The target was a MarR-family transcriptional regulator from Desulfuromonadia, possibly just one domain of it. The site was a mostly helical surface, with a short loop and a mix of hydrophobic and charged side chains.

Target: MREKEQIPEVIDNFRRMFQAVGMLARAIEKETELTGPQLWAVKLLAQGAPMRVSELARQMYLKPATVVGIVDRLEMKELVTRRRSSKDRRAVDLELTALGKDLAGRSPEVAQVMLVEGLAALSDEEFRAAAEGLRQVVRILGADKIVPQPLHR

Starting nanobody: QVQLVESGGGSVQAGGSLRLSCAASGTIFLIQSMGWFRQAPGKEREGVAALKTFGGKTYYADSVKGRFTVSLDNAKNTVYLQMNSLKPEDTALYYCAAALGRDLRYLMSGDANYWGQGTQVTVSA

A model of the two together, with the target as the first chain:
Amino acid sequence: MREKEQIPEVIDNFRRMFQAVGMLARAIEKETELTGPQLWAVKLLAQGAPMRVSELARQMYLKPATVVGIVDRLEMKELVTRRRSSKDRRAVDLELTALGKDLAGRSPEVAQVMLVEGLAALSDEEFRAAAEGLRQVVRILGADKIVPQPLHR
Amino acid sequence: QVQLVESGGGSVQAGGSLRLSCAASGTIFLIQSMGWFRQAPGKEREGVAALKTFGGKTYYADSVKGRFTVSLDNAKNTVYLQMNSLKPEDTALYYCAAALGRDLRYLMSGDANYWGQGTQVTVSA
Repeated sequence: MREKEQIPEVIDNFRRMFQAVGMLARAIEKETELTGPQLWAVKLLAQGAPMRVSELARQMYLKPATVVGIVDRLEMKELVTRRRSSKDRRAVDLELTALGKDLAGRSPEVAQVMLVEGLAALSDEEFRAAAEGLRQVVRILGADKIVPQPLHR
Repeated sequence: QVQLVESGGGSVQAGGSLRLSCAASGTIFLIQSMGWFRQAPGKEREGVAALKTFGGKTYYADSVKGRFTVSLDNAKNTVYLQMNSLKPEDTALYYCAAALGRDLRYLMSGDANYWGQGTQVTVSA
């Protein structure tokens, strides 16, 4: 039998995980005046610009129409520019402005990227333990058929 | 609010070692990079070593590569600077710094949100 006091600590850690995502989203908005998705778009462009809207949407796991709205807001804030592609004059490439590059470097990382990078840095043993634990939680909740969405929609 | 408290400074002869500690408290969950700076009398403060609080990446100034190691103990919210093969030119006041952003080049240029008070390291010839 598992020690009874260990279950409450495990449940508290789940609560911490969900709370941490919310707290980070609020900190992002406070520090940047951007939503999580808006900041994520800026950070992806910092890594991979010039980039098409379709590629940005693919990387964000969002529909292109949703990403057009994000880009429109970023352009209004002078963080992103649209520029005609030199390879295909009808195509539009997205680029960060100098202000956008500065914001990307000074701002907090979004939760999904933190987790991806953190998991990649674990030892093989640590990664297997984390992955197995998450698999068990998904099974317990009956959630294995849910189509996943990004952590900060 | 984040508070950073350095410790572990002192006097040592050239070739010796010291380990600095920087304990962080407050809303430290939001901190994504931490690092060490130093300032010798009459000189500008310079970045020494930094790390991301996640993902395992580090950065070192050329002057300390191979001699200094930065590490993080997440359970204690403490960043360490292990300084080996110390030279008289390493004599300085050493500061801990922390930032909300993870780009270590920004941190190393001094773009940090929080600073400690500093701990003195003196290396005798």

All structures and binding effects were computed rather than measured. Numbering runs sequentially along each chain, not by an antibody scheme. Every replacement was in the binder, and each mutant was built on the incumbent, the best design so far.

The first mutant was G55L, at a CDR2 glycine that grazed target E117, G118 and A121. The prediction was no real change from the incumbent. Leucine rested against A121 and binder F54 reached target G118, apparently adding little.

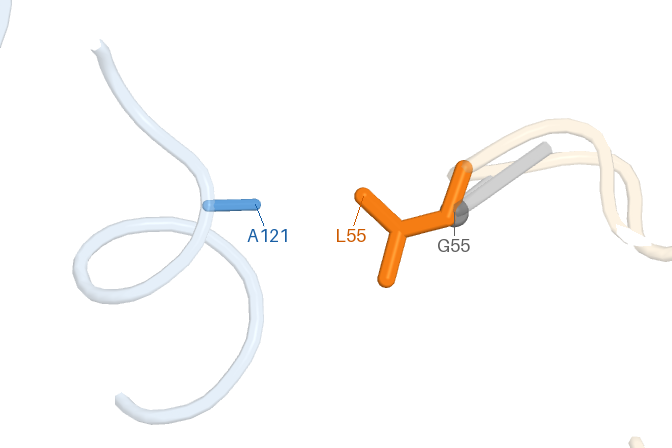
G55L near target A121, with the old binder overlaid on the new pose (old side chain gray, new orange, target blue). Each close-up shows one of several predicted models, with close polar atoms joined by dashes; a bond that most other predictions lack is treated as absent in the text.

F54L changed the neighboring ring, which lay against target E109, M114 and E117. This binder was predicted to stick worse than the incumbent. It had no reliable pose, so I can only infer that leucine covered the patch less well than a flat ring.

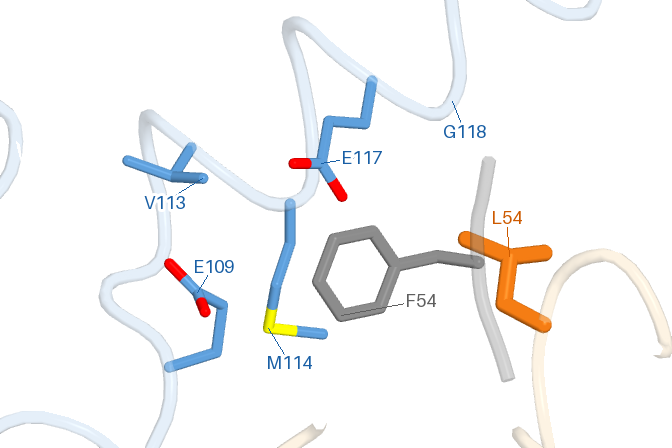
F54L with target E109, M114 and E117.

Next, F54L was paired with D111A, at a CDR3 aspartate that brushed target R106. The result was a looser predicted binder, again without a dependable pose. F54L had already lost on its own, so this said little about alanine.

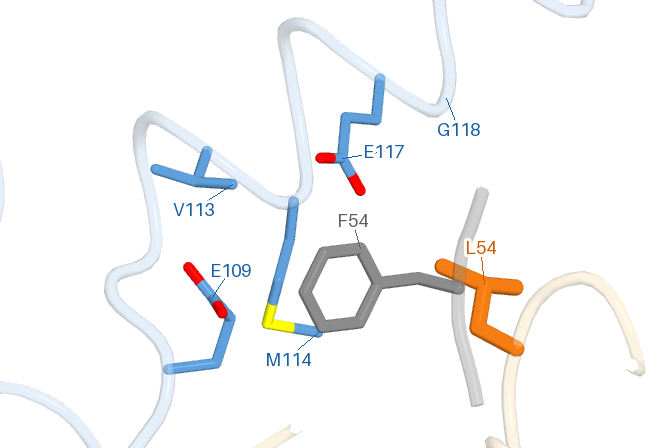
F54L with target E109, V113, M114, E117 and G118.

F54T put a small polar residue in place of that same ring over target E109, M114 and E117. As modeled, it impaired binding, and the pose was uncertain. Two smaller side chains had now lost here, suggesting a need for broad coverage.

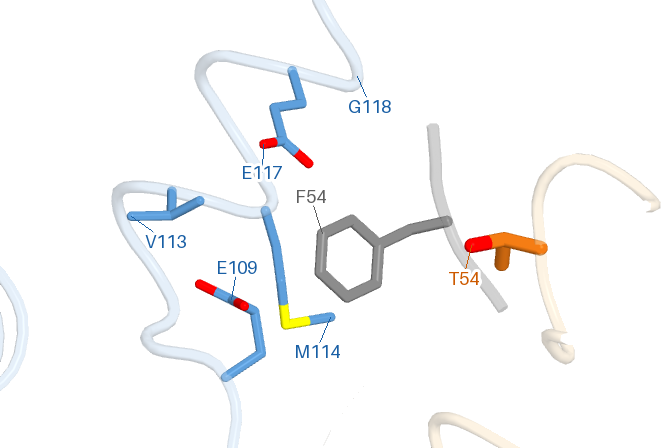
F54T beside target E109, M114 and E117.

I28T changed a CDR1 residue with no consistent target contact. Predicted binding stayed level with the incumbent. Threonine found no lasting partner either, as expected outside the interface.

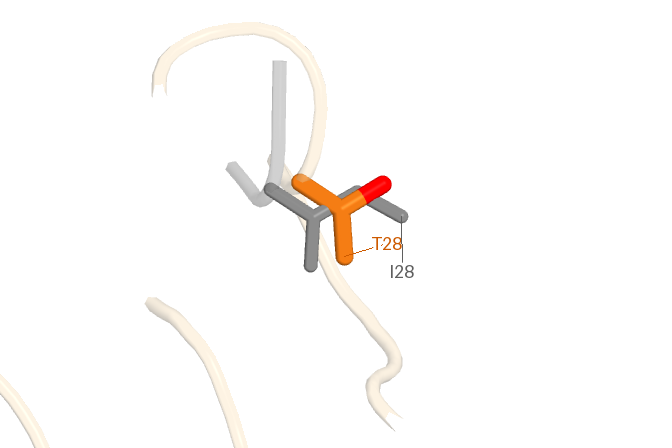
I28T, with no target residue close enough to draw.

Q32E replaced a CDR1 glutamine that sat against target P108 and E109 and hydrogen-bonded to the E109 backbone. This mutant was predicted to stick far worse, and no trustworthy pose emerged. Glutamate keeps the shape but cannot donate a side-chain hydrogen bond, and it would bring negative charge near E109; either could explain the loss.

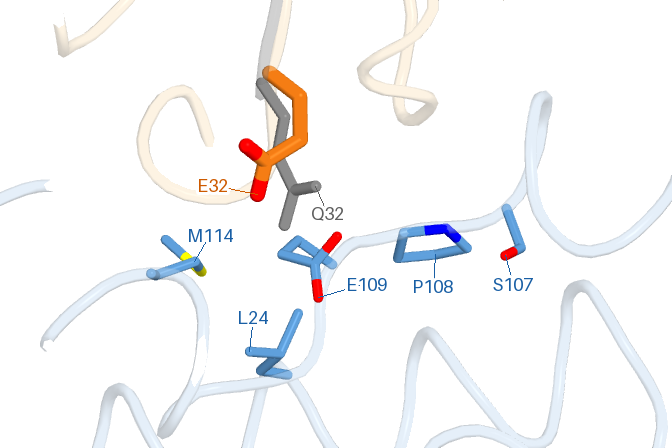
Q32E near target P108, E109 and M114.

G55Y returned to the glycine skimming target E117, G118 and A121. The computed complex was about as tight as the incumbent's. Tyrosine covered G118 and A121, but binder F29 left target A20 and binder D111 approached the like-charged target D102, perhaps cancelling any gain.

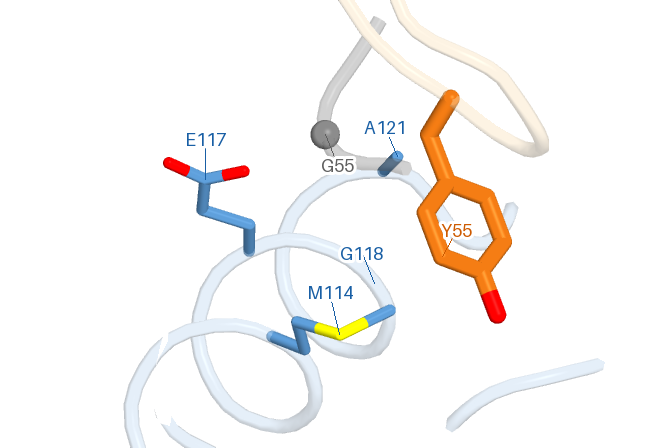
G55Y with target E117, G118 and A121.

L100T altered a CDR3 leucine lying against target E31 and P108. In the model it enhanced binding, and it became the incumbent. Threonine touched both only lightly. Meanwhile binder R102 gave up target E109 and its salt bridge to E117, moving against target R106 and hydrogen-bonding to its backbone despite their like charges. A smaller, polar residue may have suited the acidic E31 and let the loop resettle.

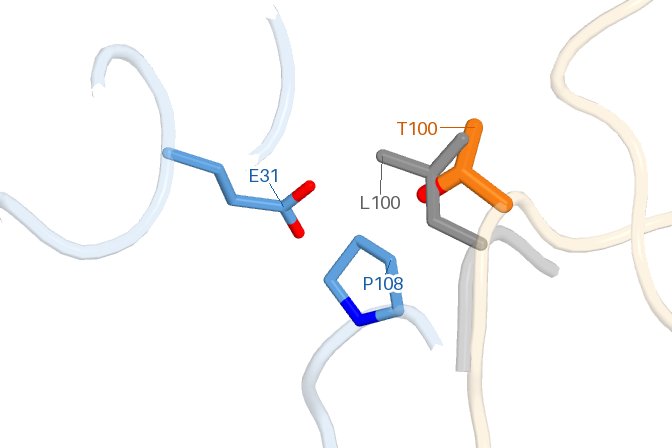
L100T beside target E31 and P108.

D111Y replaced an aspartate that now formed a salt bridge with target R106. The prediction was a large regression. Tyrosine still leaned on R106, while binder R102 swung back to target E109 and E117. The lost charge pair had probably helped hold CDR3 in place.

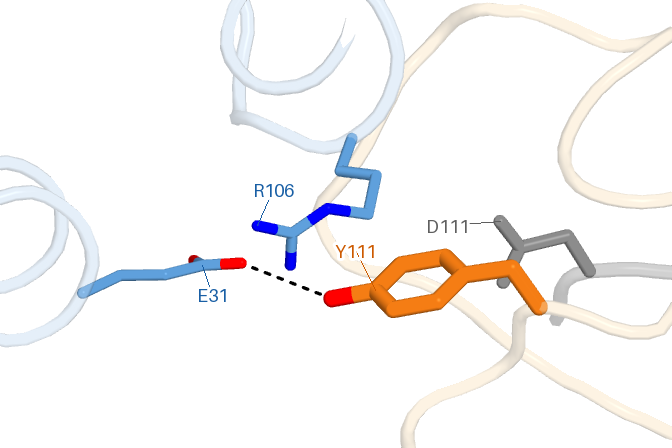
D111Y with target E31 and R106.

Q32R came with T100F, changing the glutamine bonded to the target E109 backbone and the threonine grazing E31 and P108. The pair was predicted to stick worse than the incumbent. Arginine met E109 and M114 without that hydrogen bond, and phenylalanine covered E31 and P108. Binder R102 formed a salt bridge with target E109, but binder F54 lost its whole patch. The added bulk may have shifted the binder, though neither replacement could be singled out.

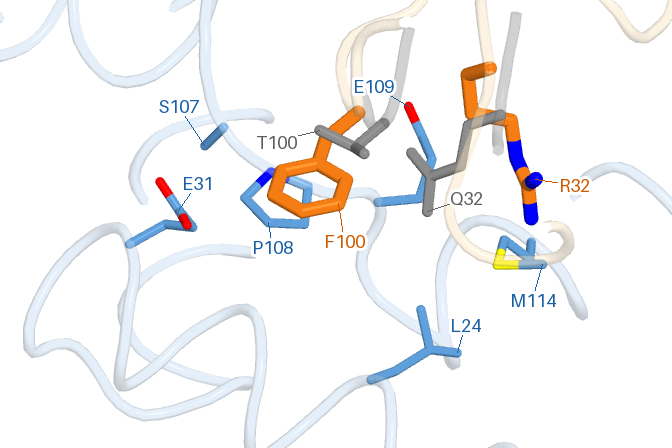
Q32R and T100F among target E31, P108, E109 and M114.

Y106D changed a CDR3 tyrosine resting on target G105 and R106. It gave a looser predicted binder. Aspartate only skimmed G105, binder D103 slipped off that glycine, and the salt bridge from binder D111 to target R106 disappeared. The ring had likely supported these neighboring contacts, which an extra negative charge did not.

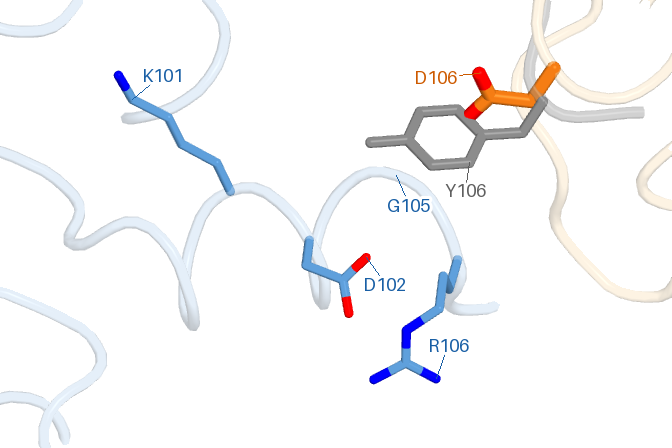
Y106D near target D102, G105 and R106.

R102S shortened the arginine that now formed a salt bridge with target E31, lay against R106 and hydrogen-bonded to its backbone. Modeled binding improved, and this mutant took over as incumbent. Serine only brushed target K43, S107 and E109. Binder K52 gained a salt bridge to target E117 and binder F29 reached target L24, although binder D103 lost a backbone hydrogen bond to target G105. Relieving the repulsion between the arginines plausibly outweighed the losses.

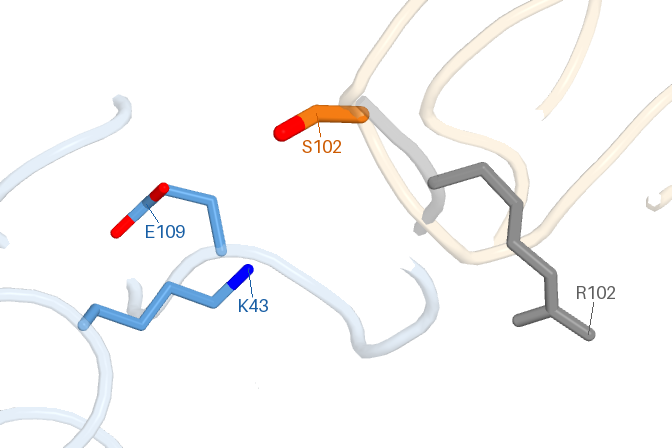
R102S with target K43 and E109, the old binder overlaid on the new pose.

F54Y added a hydroxyl to the ring covering target E109, M114 and E117. The prediction showed essentially no change. Tyrosine kept those contacts, though binder F29 lost target L24. The aromatic ring seemed to be what counted.

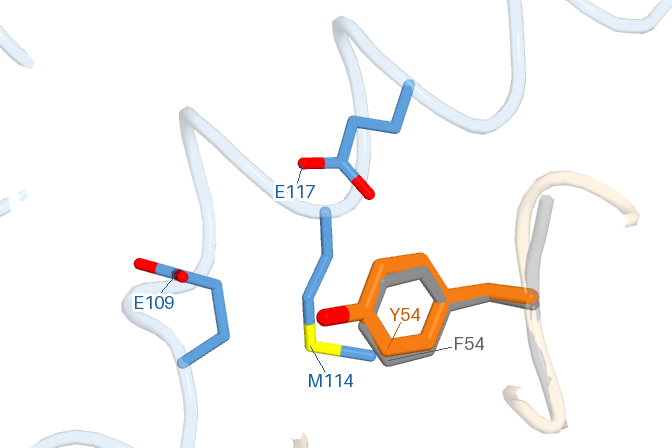
F54Y against target E109, M114 and E117.

G55L was then combined with D111E, at the glycine near target E117 and the aspartate paired with target R106. This binder was predicted to stick less well than the incumbent. Leucine contacted E117, which lost both binder K52 and F54, and glutamate found no stable partner. G55L had been neutral in an earlier background, so I suspect the longer acid, but the crowding at E117 could also have contributed.

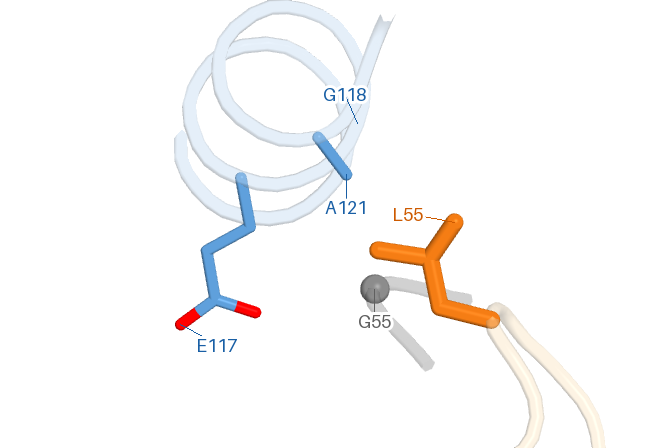
G55L beside target E117, G118 and A121.

G55N and G101L replaced two glycines, the first skimming target E117, G118 and A121, the second target R106, S107 and P108. The outcome was a tighter predicted binder, which became the incumbent. Asparagine hydrogen-bonded to E117, leucine lay against R106, and binder Q32 gained target M114. An amide suits a carboxylate, and leucine can cover an arginine's hydrocarbon stem, but the credit could not be divided.

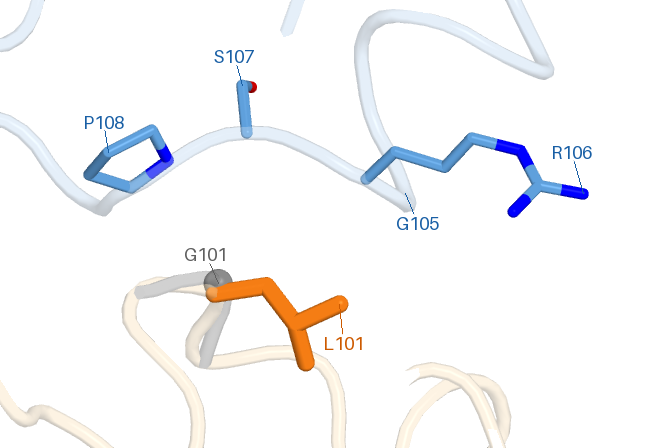
G101L with target G105, R106, S107 and P108.

Y106H swapped the tyrosine on target G105 and R106 for a smaller ring. Modeled binding appeared unaffected. Histidine kept G105 but not R106, so a ring over the glycine may have sufficed, at least with binder L101 now covering R106.

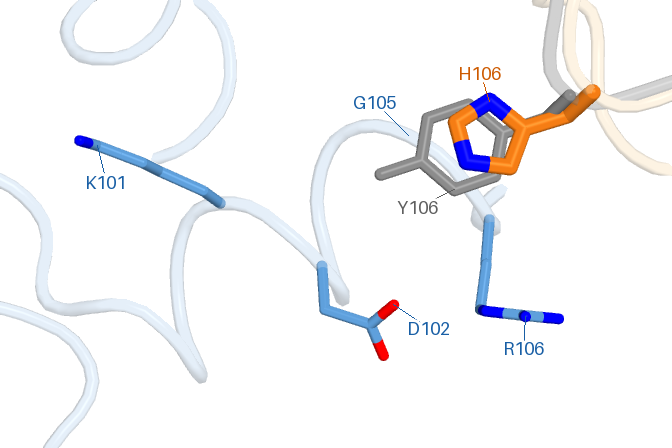
Y106H near target G105 and R106.

Q32R alone replaced the glutamine touching target P108, E109 and M114 and bonded to the E109 backbone. The prediction was a steep regression, with no convincing pose. Since both charges had fared badly here, the fit of the neutral amide probably mattered more than attraction to E109.

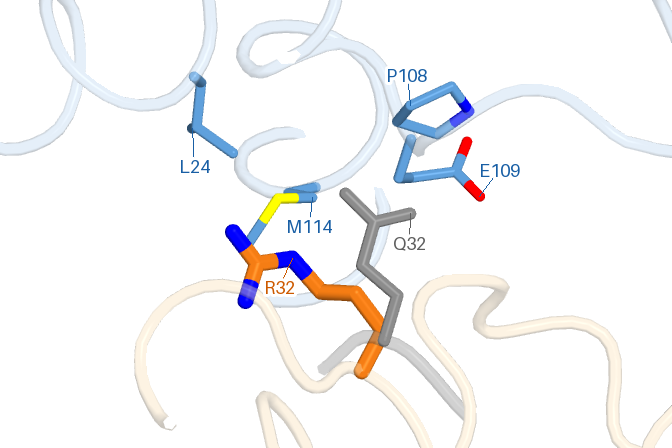
Q32R among target P108, E109 and M114.

L30F enlarged a CDR1 leucine set against target L24 and A27. This mutant was predicted to stick about as well as the incumbent. Phenylalanine kept A27 and traded L24 for M23, apparently an even exchange of hydrophobic contacts.

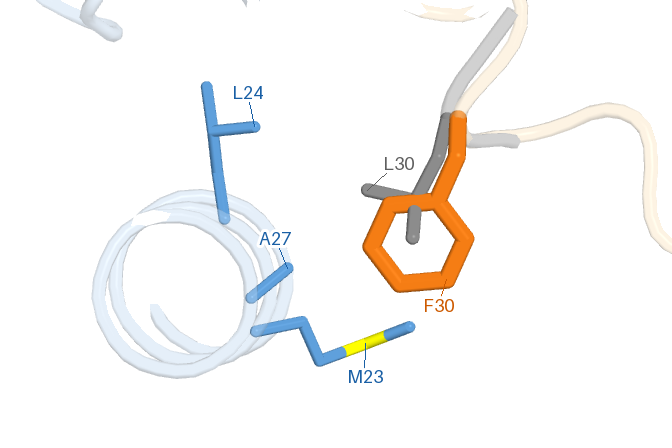
L30F with target M23, L24 and A27.

The best design overall carried G55N, L100T, G101L and R102S. It was predicted to bind far better than the start, with a confidently modeled interface.

Final nanobody: QVQLVESGGGSVQAGGSLRLSCAASGTIFLIQSMGWFRQAPGKEREGVAALKTFNGKTYYADSVKGRFTVSLDNAKNTVYLQMNSLKPEDTALYYCAAATLSDLRYLMSGDANYWGQGTQVTVSA

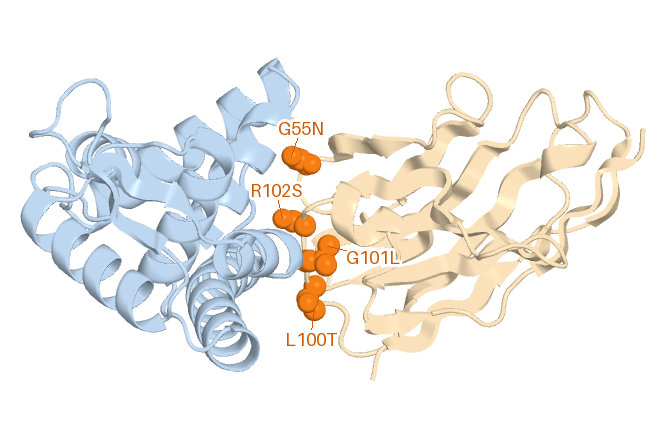
The final complex, target pale blue and binder pale orange, with side chains changed from the start as orange spheres.

For this target, the predictions favored glutamine at binder position 32, bonded to the target E109 backbone, and phenylalanine or tyrosine at 54, over target E109, M114 and E117. Binder K52 and N55 supplied polar partners for E117. Hydrophobic residues at binder 29 and 30 covered the target helix from A20 to A27, with leucine or phenylalanine serving at 30.

In CDR3, they favored small polar residues at 100 and 102, with T100 hydrogen-bonding to target E31 in the final model. Around target G105 and R106, they favored a ring at binder 106, aspartate at 111 and leucine at 101, though that leucine was only tested alongside N55. They disfavored a charge at 32, smaller nonaromatic residues at 54, aspartate at 106, losing the salt bridge from 111, and an arginine crowding target R106. Extra bulk at 55 alone brought no predicted gain.